# Nanobody substitutions at a dehydratase surface

A loop histidine stands out on the target, the 3-hydroxyacyl-ACP dehydratase of Flavihumibacter: its ring offers the nanobody binder both a packing surface and a hydrogen-bond partner. All structures and outcomes here are computed predictions, not measurements.

Target sequence: MILTGDFFTMQTLDKGDGMVKAGLLWNAEHPIFKGHFPGQPVVPGVCMIQLIQETLEQALDKPVQLISSSQIKFLHVIDPHQFPATDLLIQYSVNAMGTYQVSSTLQLGNTTFLKMNAVFSA

Starting nanobody: QVQLQESGGGLVQAGGSLRLSCAASGSIFRLKNFGWYRQAPGKQRELVAVILSGITIYADSVKGRFTISRDNAKNTVYLQMDSLRPEDTAVYYCNAIRLSRSGSSYWGQGTQVTVSS

Co-folded model of the target and the binder:
């Protein structure tokens, strides 16, 4: 885990039946925000992709690796002062080859920040 | 010391192509995640494309038209931009992020791309 417990804390984690729901609390004082962007902190897209992998690893209790992404939509920026907490929903299925098809949404209420469809291997 | 430096911007007609280059220092190039961002006047800087651990990811608005790649021998990341549209007009920035507890975000100074109708 690189970002979990440092860039954000996982307040809650609920899992079952190919579903993962996580409550995330952003660390607005993290050094990454000083450069991304000075005077206007925004959660980097690279960090969103990485934390989805880490959350999935924690839910599955095993390492996974991003193989590809068929679609990613960055719909709203996350200023950690404006949105100190957000929710991550992961839906996944596993095929016969052990590959995970993953759909992820980062949101708060009616605001969607990111939607991502991706493939992970274990 | 210059850590990231963009080049290759310019004026191009709609439908044309440009290739942007981002020269990185050896230490920054080893971070293995690189992004191209763009900022149009009056808008927030937005992600265009990223390489994360060898996987390329694109914003929907550029998918199929833009290609991010890297040349390890030259410590350089590229953005090939094809089928350019006037709405692609922006300053384009190269970015790398150190994903660590003492992490940082590194930016170049930007290169202007202007697409005329």
């Amino acid at each position: 885990m690189i970002l979990t417990g440092d860039f954000f804390t996982m307040q809650t984690l609920d899992k079952g039946d190919g579903m993962v729901k996580a409550g995330l609390l952003w660390n607005a004082e993290h050094p990454i925000f000083k450069g991304h962007f000075p005077g206007q902190p925004v959660v980097p897209g690279v960090c969103m992709i990485q934390l989805i992998q880490e959350t999935l690893e924690q839910a599955l209790d095993k390492p996974v690796q991003l193989i590809s992404s068929s679609q990613i939509k960055f719909l709203h920026v996350i200023d950690p002062h404006q949105f100190p907490a957000t929710d991550l929903l992961i839906q996944y299925s596993v095929n016969a080859m052990g590959t995970y098809q993953v759909s992820s949404t980062l949101q708060l209420g009616n605001t969607t920040f990111l939607k991502m469809n991706a493939v992970f291997s274990a | 010391q210059v850590q990231l430096q963009e080049s290759g911007g310019g004026l191009v007609q709609a439908g044309g192509s440009l290739r942007l280059s981002c020269a990185a220092s050896g230490s920054i190039f080893r971070l293995k995640n690189f992004g191209w961002y763009r900022q149009a006047p009056g808008k927030q800087r937005e992600l265009v494309a990223v390489i994360l651990s060898g996987i390329t990811i694109y914003a929907d608005s550029v998918k199929g038209r833009f290609t991010i790649s890297r040349d390890n021998a030259k410590n350089t990341v590229y953005l090939q931009m094809d089928s350019l549209r006037p709405e692609d007009t922006a300053v384009y920035y190269c970015n790398a992020i150190r994903l660590s507890r003492s992490g940082s975000s590194y930016w170049g100074q930007g290169t202007q791309v202007t697409v005329s109708s």

Numbering is sequential along each chain, with no antibody scheme. Each candidate carries binder substitutions and is compared with the parent sequence, the best design so far, which it replaces only if it ranks better.

## L52D + R98K + S100L

What happens with an acid in CDR2 and two CDR3 changes? The candidate ranks worse. Binder L52 packs against target I49, whereas D52 finds no lasting partner, plausibly because a charge suits this nonpolar patch poorly. Positions 98 and 100 stay peripheral, and binder S105 loses its hydrogen bond to target H36.

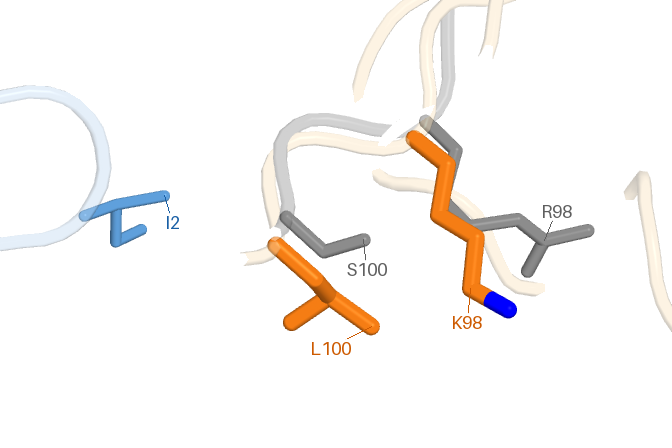
S100L and R98K near target I2, with old side chains gray, new ones orange and target residues blue. Each close-up shows one of several predicted models, with close polar atoms joined by dashes; the text follows the consensus of the predictions, so the two can differ.

## N33Y + I57F + N95H

How do three aromatic rings fare? They rank worse. Each keeps its predecessor's target partners, but binder D60 leaves target K73, and binder K63 loses its hydrogen bond to the target S70 backbone. The bulk may unsettle the framework, despite new contacts from binder Y37.

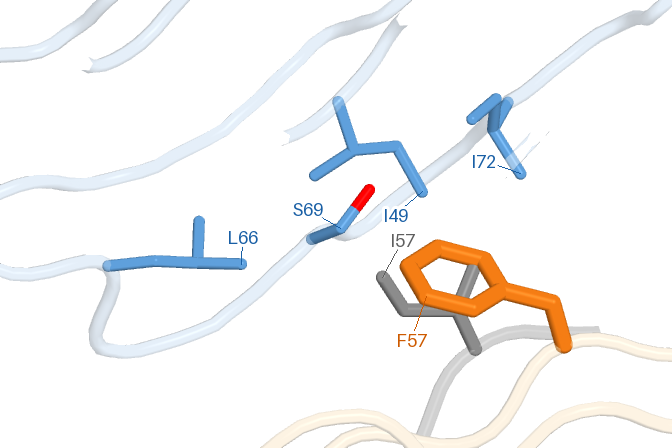
I57F beside target I49, L66, S69 and I72.

## N95Q + R98W

What do glutamine and tryptophan bring to CDR3? A worse rank. Binder Q95 hydrogen-bonds to target H36, which N95 only grazes, and W98 stays marginal. However, binder S105 loses its own bond to that histidine and R101 its salt bridge with target D6, which may outweigh the gain.

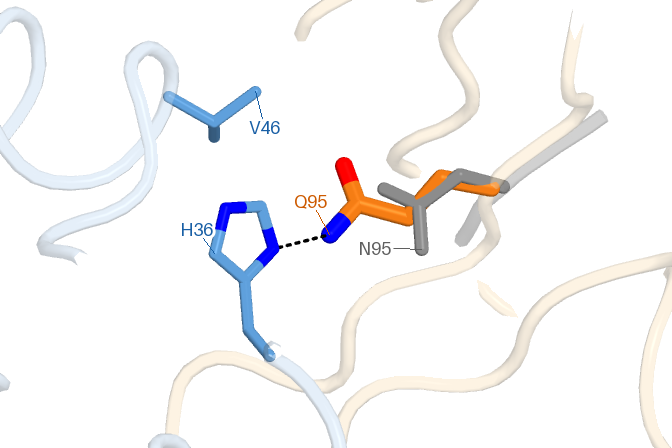
N95Q beside target H36 and V46.

## I97K + R98A + G103L

How does shifting CDR3's positive charge and adding leucine turn out? It ranks worse. Binder K97 adds target V46 to its partners, and L103 packs against target L3, F7, H30, I32 and C47, far beyond glycine's reach. But the pose shifts, separating binder L47 from target F74 and binder I57 from target I49. The local gain seems to cost fit elsewhere.

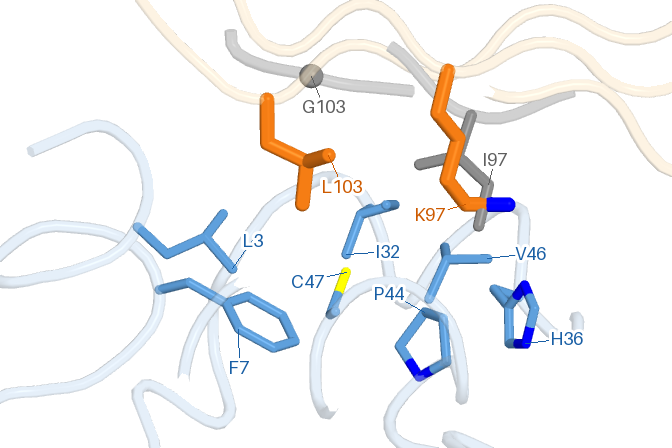
G103L and I97K among target L3, F7, I32, P44 and V46.

## I57T + N95D + I97F

Where do two polar substitutions and a phenylalanine place the design? It ranks worse than the parent sequence. Binder F97 additionally reaches target V46 and C47, and D95 hydrogen-bonds to target H36. Yet the smaller T57 gives up target I49 and S69, and binder R101 leaves target D6, possibly cancelling those gains.

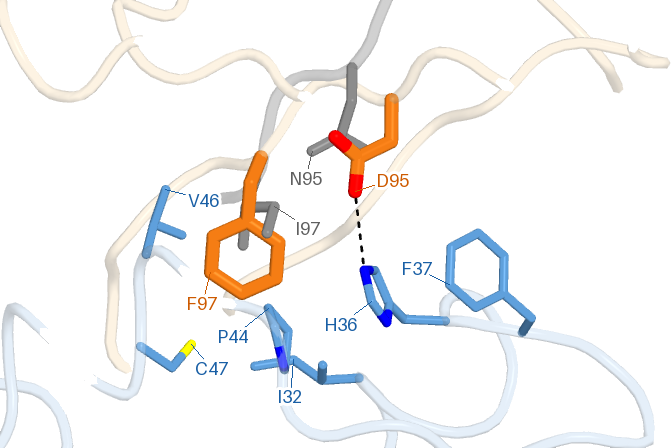
I97F and N95D near target I32, H36, V46 and C47.

## I57F + I97W + R98M

What follows when two isoleucines turn aromatic, alongside a methionine? The candidate ranks far worse, with no reliable binding arrangement. In the parent sequence, I57 rests on target I49, S69 and I72, and I97 on target I32 and P44. Large rings may crowd these sites.

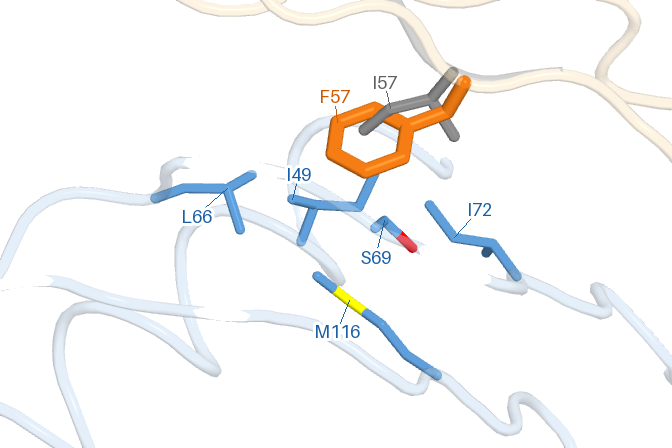
I57F with target I49, S69 and I72.

## N33D + R98P + L99I

How does a CDR1 acid fare with proline and isoleucine in CDR3? Far worse, and the pose is uncertain. Binder N33 and L99 originally meet target V46. Proline restricts the backbone and isoleucine branches close to it, so CDR3 may be distorted, but no single cause is isolated.

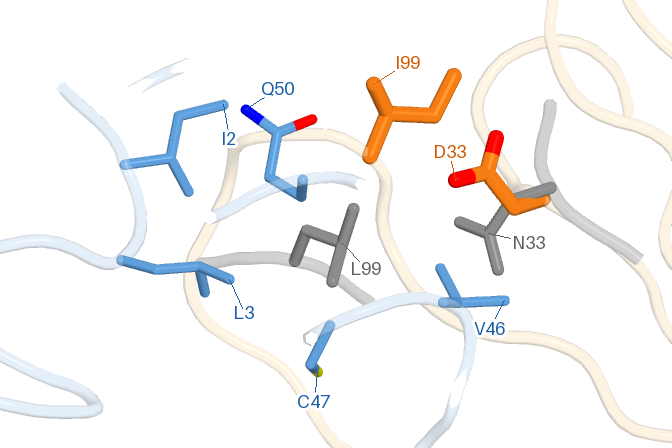
L99I and N33D, overlaid on the parent pose, near target L3, V46 and Q50.

## I55R + R98D + S104T

What comes of redistributing charge and adding threonine? The design ranks far worse and cannot be placed confidently. Binder I55 normally lies against target L66 and I67, where arginine is probably a poor match. The original R98 and S104 only brush target I32.

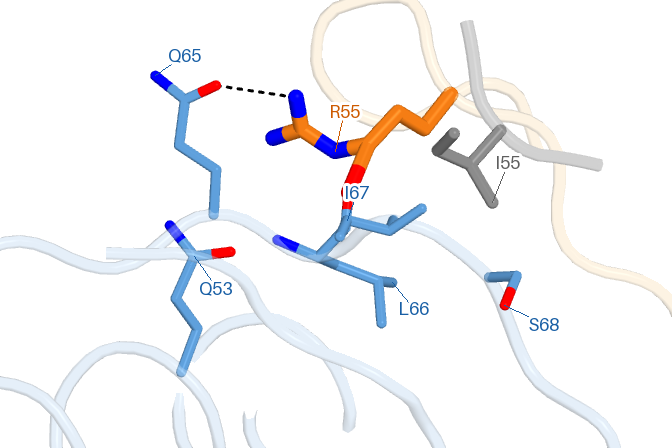
I55R near target Q53, L66 and I67.

## I55L + I57V + L99V

Do three conservative substitutions change the ranking? Yes, for the worse. Binder L55 leaves target I67 for S68 and S69, binder V57 trades target I49 and S69 for F74, and binder V99 trades target V46 for L3 and Q50. Framework contacts and the salt bridge also lapse, suggesting that shape matters even among similar side chains.

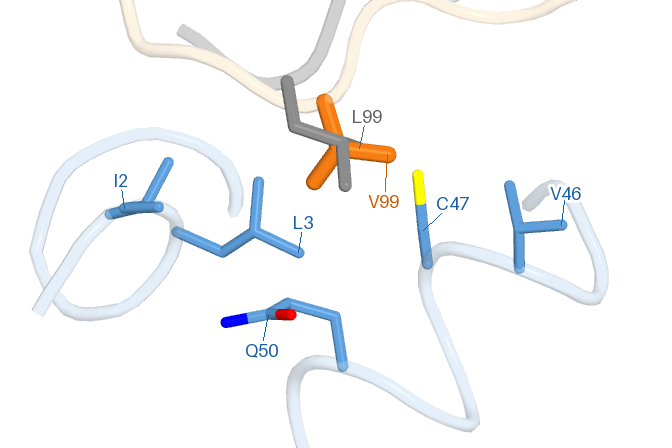
L99V among target L3, V46 and Q50.

## I55M + I57W + G103H

How do longer side chains in CDR2 and CDR3 perform? They rank far worse, leaving no trustworthy pose. Both binder isoleucines originally pack around the target strands bearing L66 and I72. Tryptophan may be too large there, though no contacts are available to confirm it.

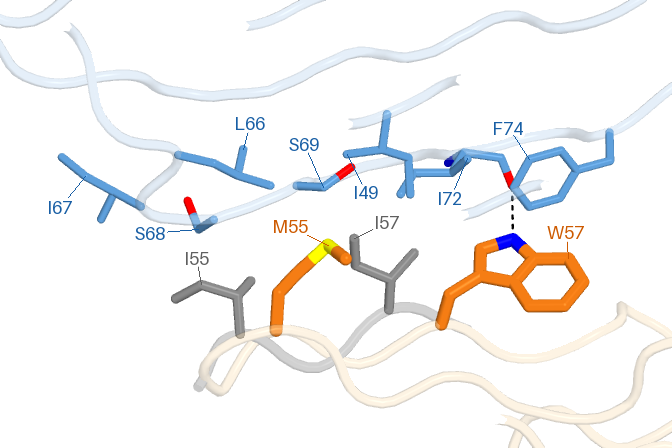
I57W and I55M beside target I49, L66, I67 and I72.

## I97W + S100K + S105N

What does enlarging three CDR3 residues do? The rank is far worse and the complex unresolved. Binder S105, which hydrogen-bonds to target H36, is replaced along with the packing residue I97. Both candidates containing I97W fare badly, hinting at crowding, but neither tests it alone.

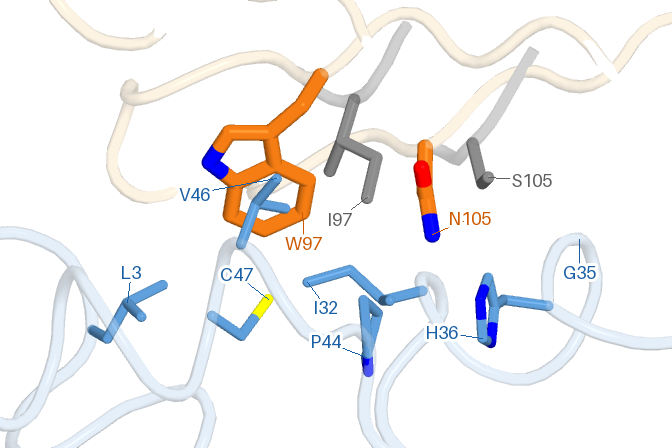
I97W and S105N near target I32, G35, H36 and P44.

## L99G + G103R

What if CDR3 gains one glycine and loses another? It ranks far worse, without a dependable pose. Binder position 99 loses the side chain that meets target V46, while arginine adds bulk and charge where G103 skims target H30, P31 and I32. Either could be responsible.

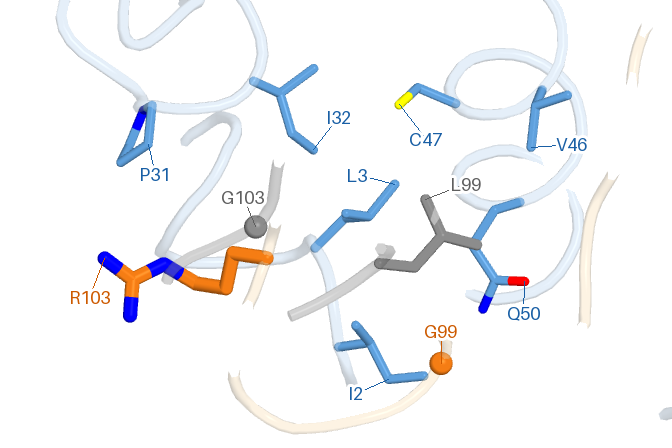
L99G and G103R, overlaid on the parent pose, near target P31, I32 and V46.

## L99A + R101V

How does trimming two CDR3 side chains play out? The candidate ranks far worse, and its placement is unclear. Alanine has less surface than binder L99 to offer target V46, and valine cannot reproduce the salt bridge from binder R101 to target D6. Both losses may count.

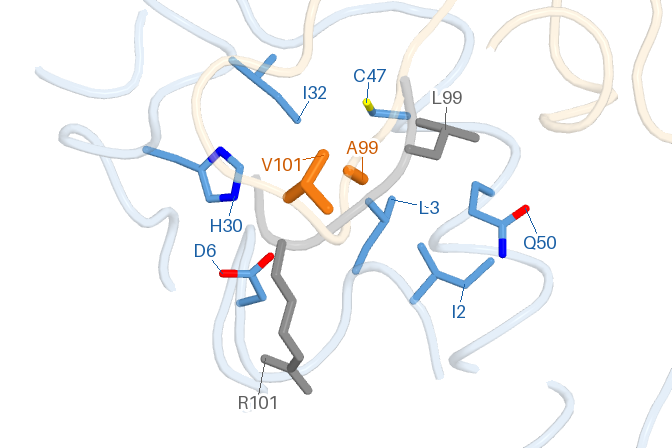
L99A and R101V near target L3, D6 and Q50.

## I57V + I97S + G103R

What results from shrinking two isoleucines and adding arginine? A far worse rank, with no convincing pose. Serine makes binder position 97 polar beside the nonpolar target I32 and P44. That is a plausible cost, although I57V and G103R each appear in another worse candidate too.

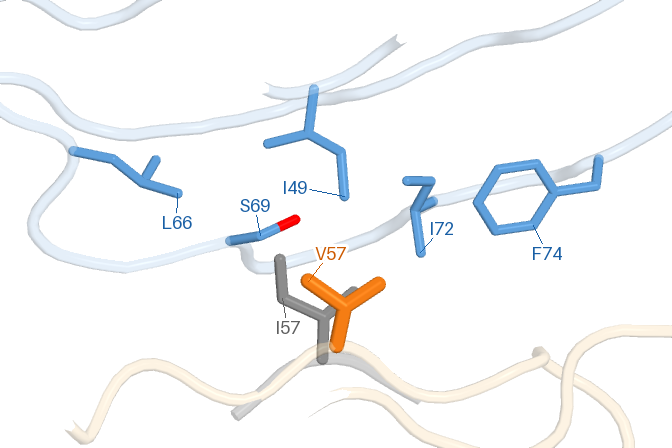
I57V, overlaid on the parent pose, beside target I49, I72 and F74.

## L99F + S105K

How do a ring and a lysine fare in CDR3? They rank far worse, and the model settles on no clear complex. Phenylalanine may fit less well than binder L99 against target V46, and the long lysine is unlikely to reproduce serine's close approach to target G35 and H36.

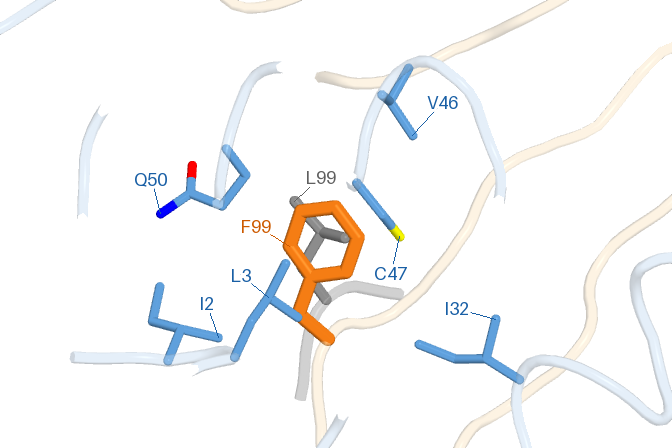
L99F among target L3, V46, C47 and Q50.

## S100Y + G103Q + S105L

What happens when three small CDR3 residues grow? The design ranks worse. Binder Y100 stays peripheral, while Q103 gains hydrogen bonds to target H30 and the I2 backbone. Binder L105 still meets target G35 but cannot hydrogen-bond to H36, and binder Y37 stops packing on that histidine. These losses may outweigh the new bonds.

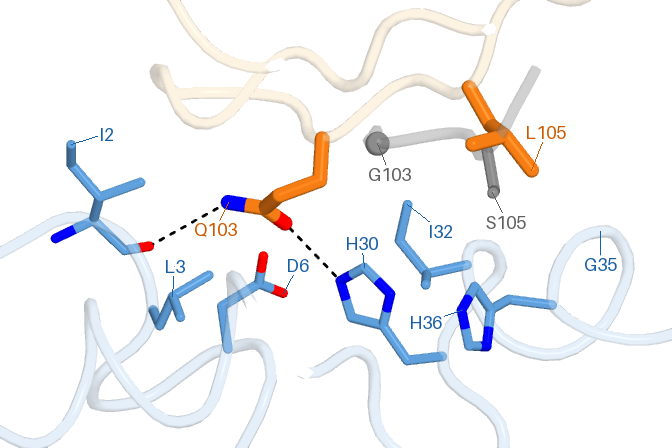
G103Q and S105L near target I2, H30, G35 and H36.

## I55V + I97V + S104G

What does slightly shortening three side chains do? This candidate ranks better and becomes the parent sequence. Binder V55 keeps target L66 and I67, while binder V97 keeps target I32 and exchanges P44 for V46. Binder G104 remains marginal, and binder L52 also reaches target V46. Smaller residues may let the loops settle while preserving nonpolar packing, but the credit is shared.

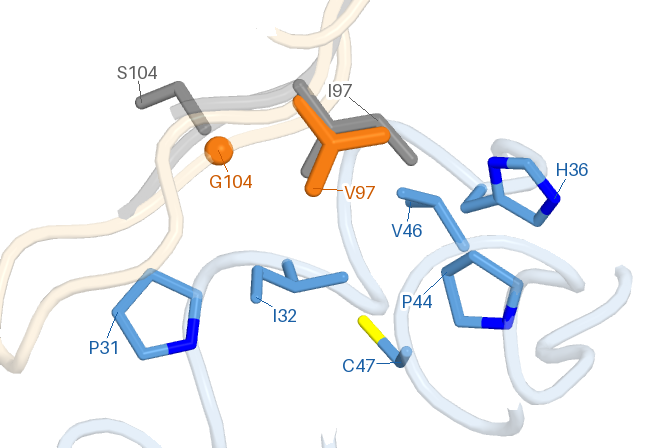
I97V and S104G near target P31, I32, P44 and V46.

## R30G + N33D + L52F

How does a less positive CDR1 fare with a CDR2 ring? It ranks better, and all three substitutions carry forward. Binder F52 adds target Q50 and L66 to leucine's partners, V46 and I49. Binder D33 packs against target V46, which N33 only grazes in the parent sequence, and position 30 has no steady partner either way.

Broader coverage of the nonpolar patch is a likely benefit, even though binder D60 and K63 lose hydrogen bonds to the target backbone. N33D also occurs in a far worse candidate, so a group's outcome need not describe each member.

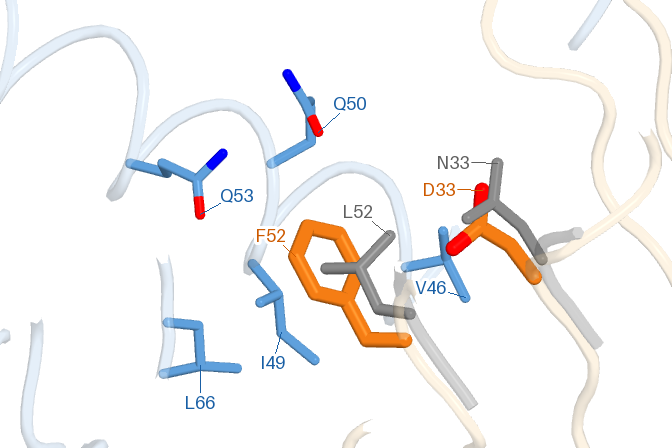
L52F and N33D beside target V46, I49, Q50 and L66.

## V55L + Y58G

What follows from lengthening one CDR2 side chain and removing another? The pair ranks better and is kept. Binder L55 retains target L66 and I67, and G58, like tyrosine, only brushes target I72. Binder D60 gains a backbone-to-backbone hydrogen bond with target I72, while binder L99 leaves target V46. Glycine may help the backbones align, but the substituted residues' own contacts do not explain the gain.

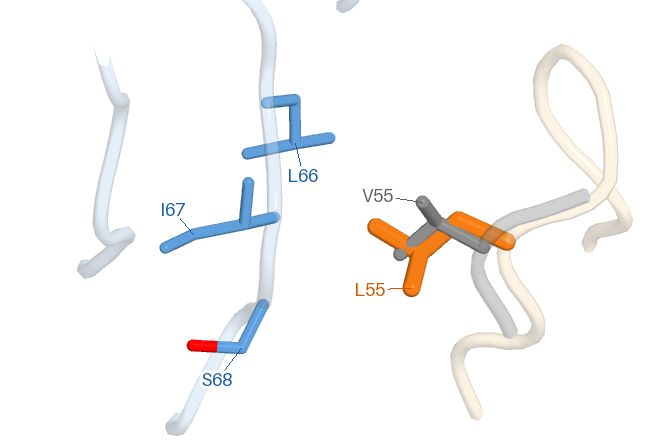
V55L beside target L66, I67 and S68.

## What this target wants from a binder

The best design combines R30G + N33D + L52F + I55L + Y58G + I97V + S104G. It ranks far better than the start, with a confidently predicted interface.

Final nanobody: QVQLQESGGGLVQAGGSLRLSCAASGSIFGLKDFGWYRQAPGKQRELVAVIFSGLTIGADSVKGRFTISRDNAKNTVYLQMDSLRPEDTAVYYCNAVRLSRSGGSYWGQGTQVTVSS

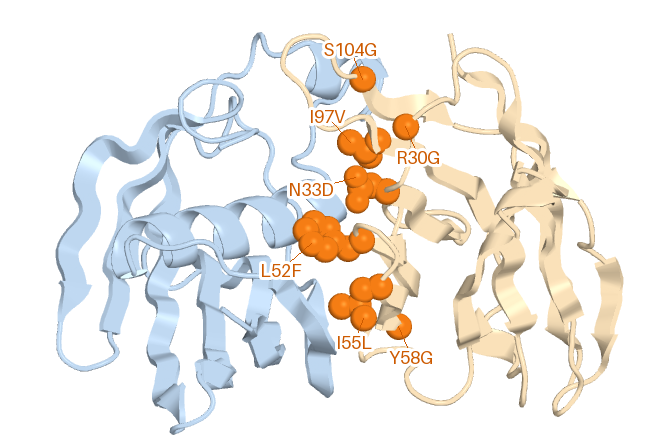
The final complex, with the target pale blue, the binder pale orange and side chains that differ from the start as orange spheres.

The predictions favor a nonpolar center with well-matched shapes. In CDR2, that means an aromatic F52 over target I49, Q50 and L66, an aliphatic residue at 55 against target L66 and I67, and isoleucine retained at 57 beside target S69. Binder V50 and the compact V97 join D33 around target V46, while binder L99 meets target Q50.

Around that center, they favor keeping binder Y37 and the small, polar S105 hydrogen-bonded to target H36, with binder W107 and R45 against target F37. Binder L47 and A59 cover target F74, binder D60 and K63 bond to the target backbone at I72 and S70, and binder R101 stays beside target D6.

They disfavor candidates with charges at binder 52 or 55, aromatic or polar residues at 57 or 97, larger residues at 103, or replacements of L99 or S105. Because these substitutions all come in groups, each is a tendency rather than a rule. Extra contacts alone do not earn a better predicted rank, especially when they displace existing ones.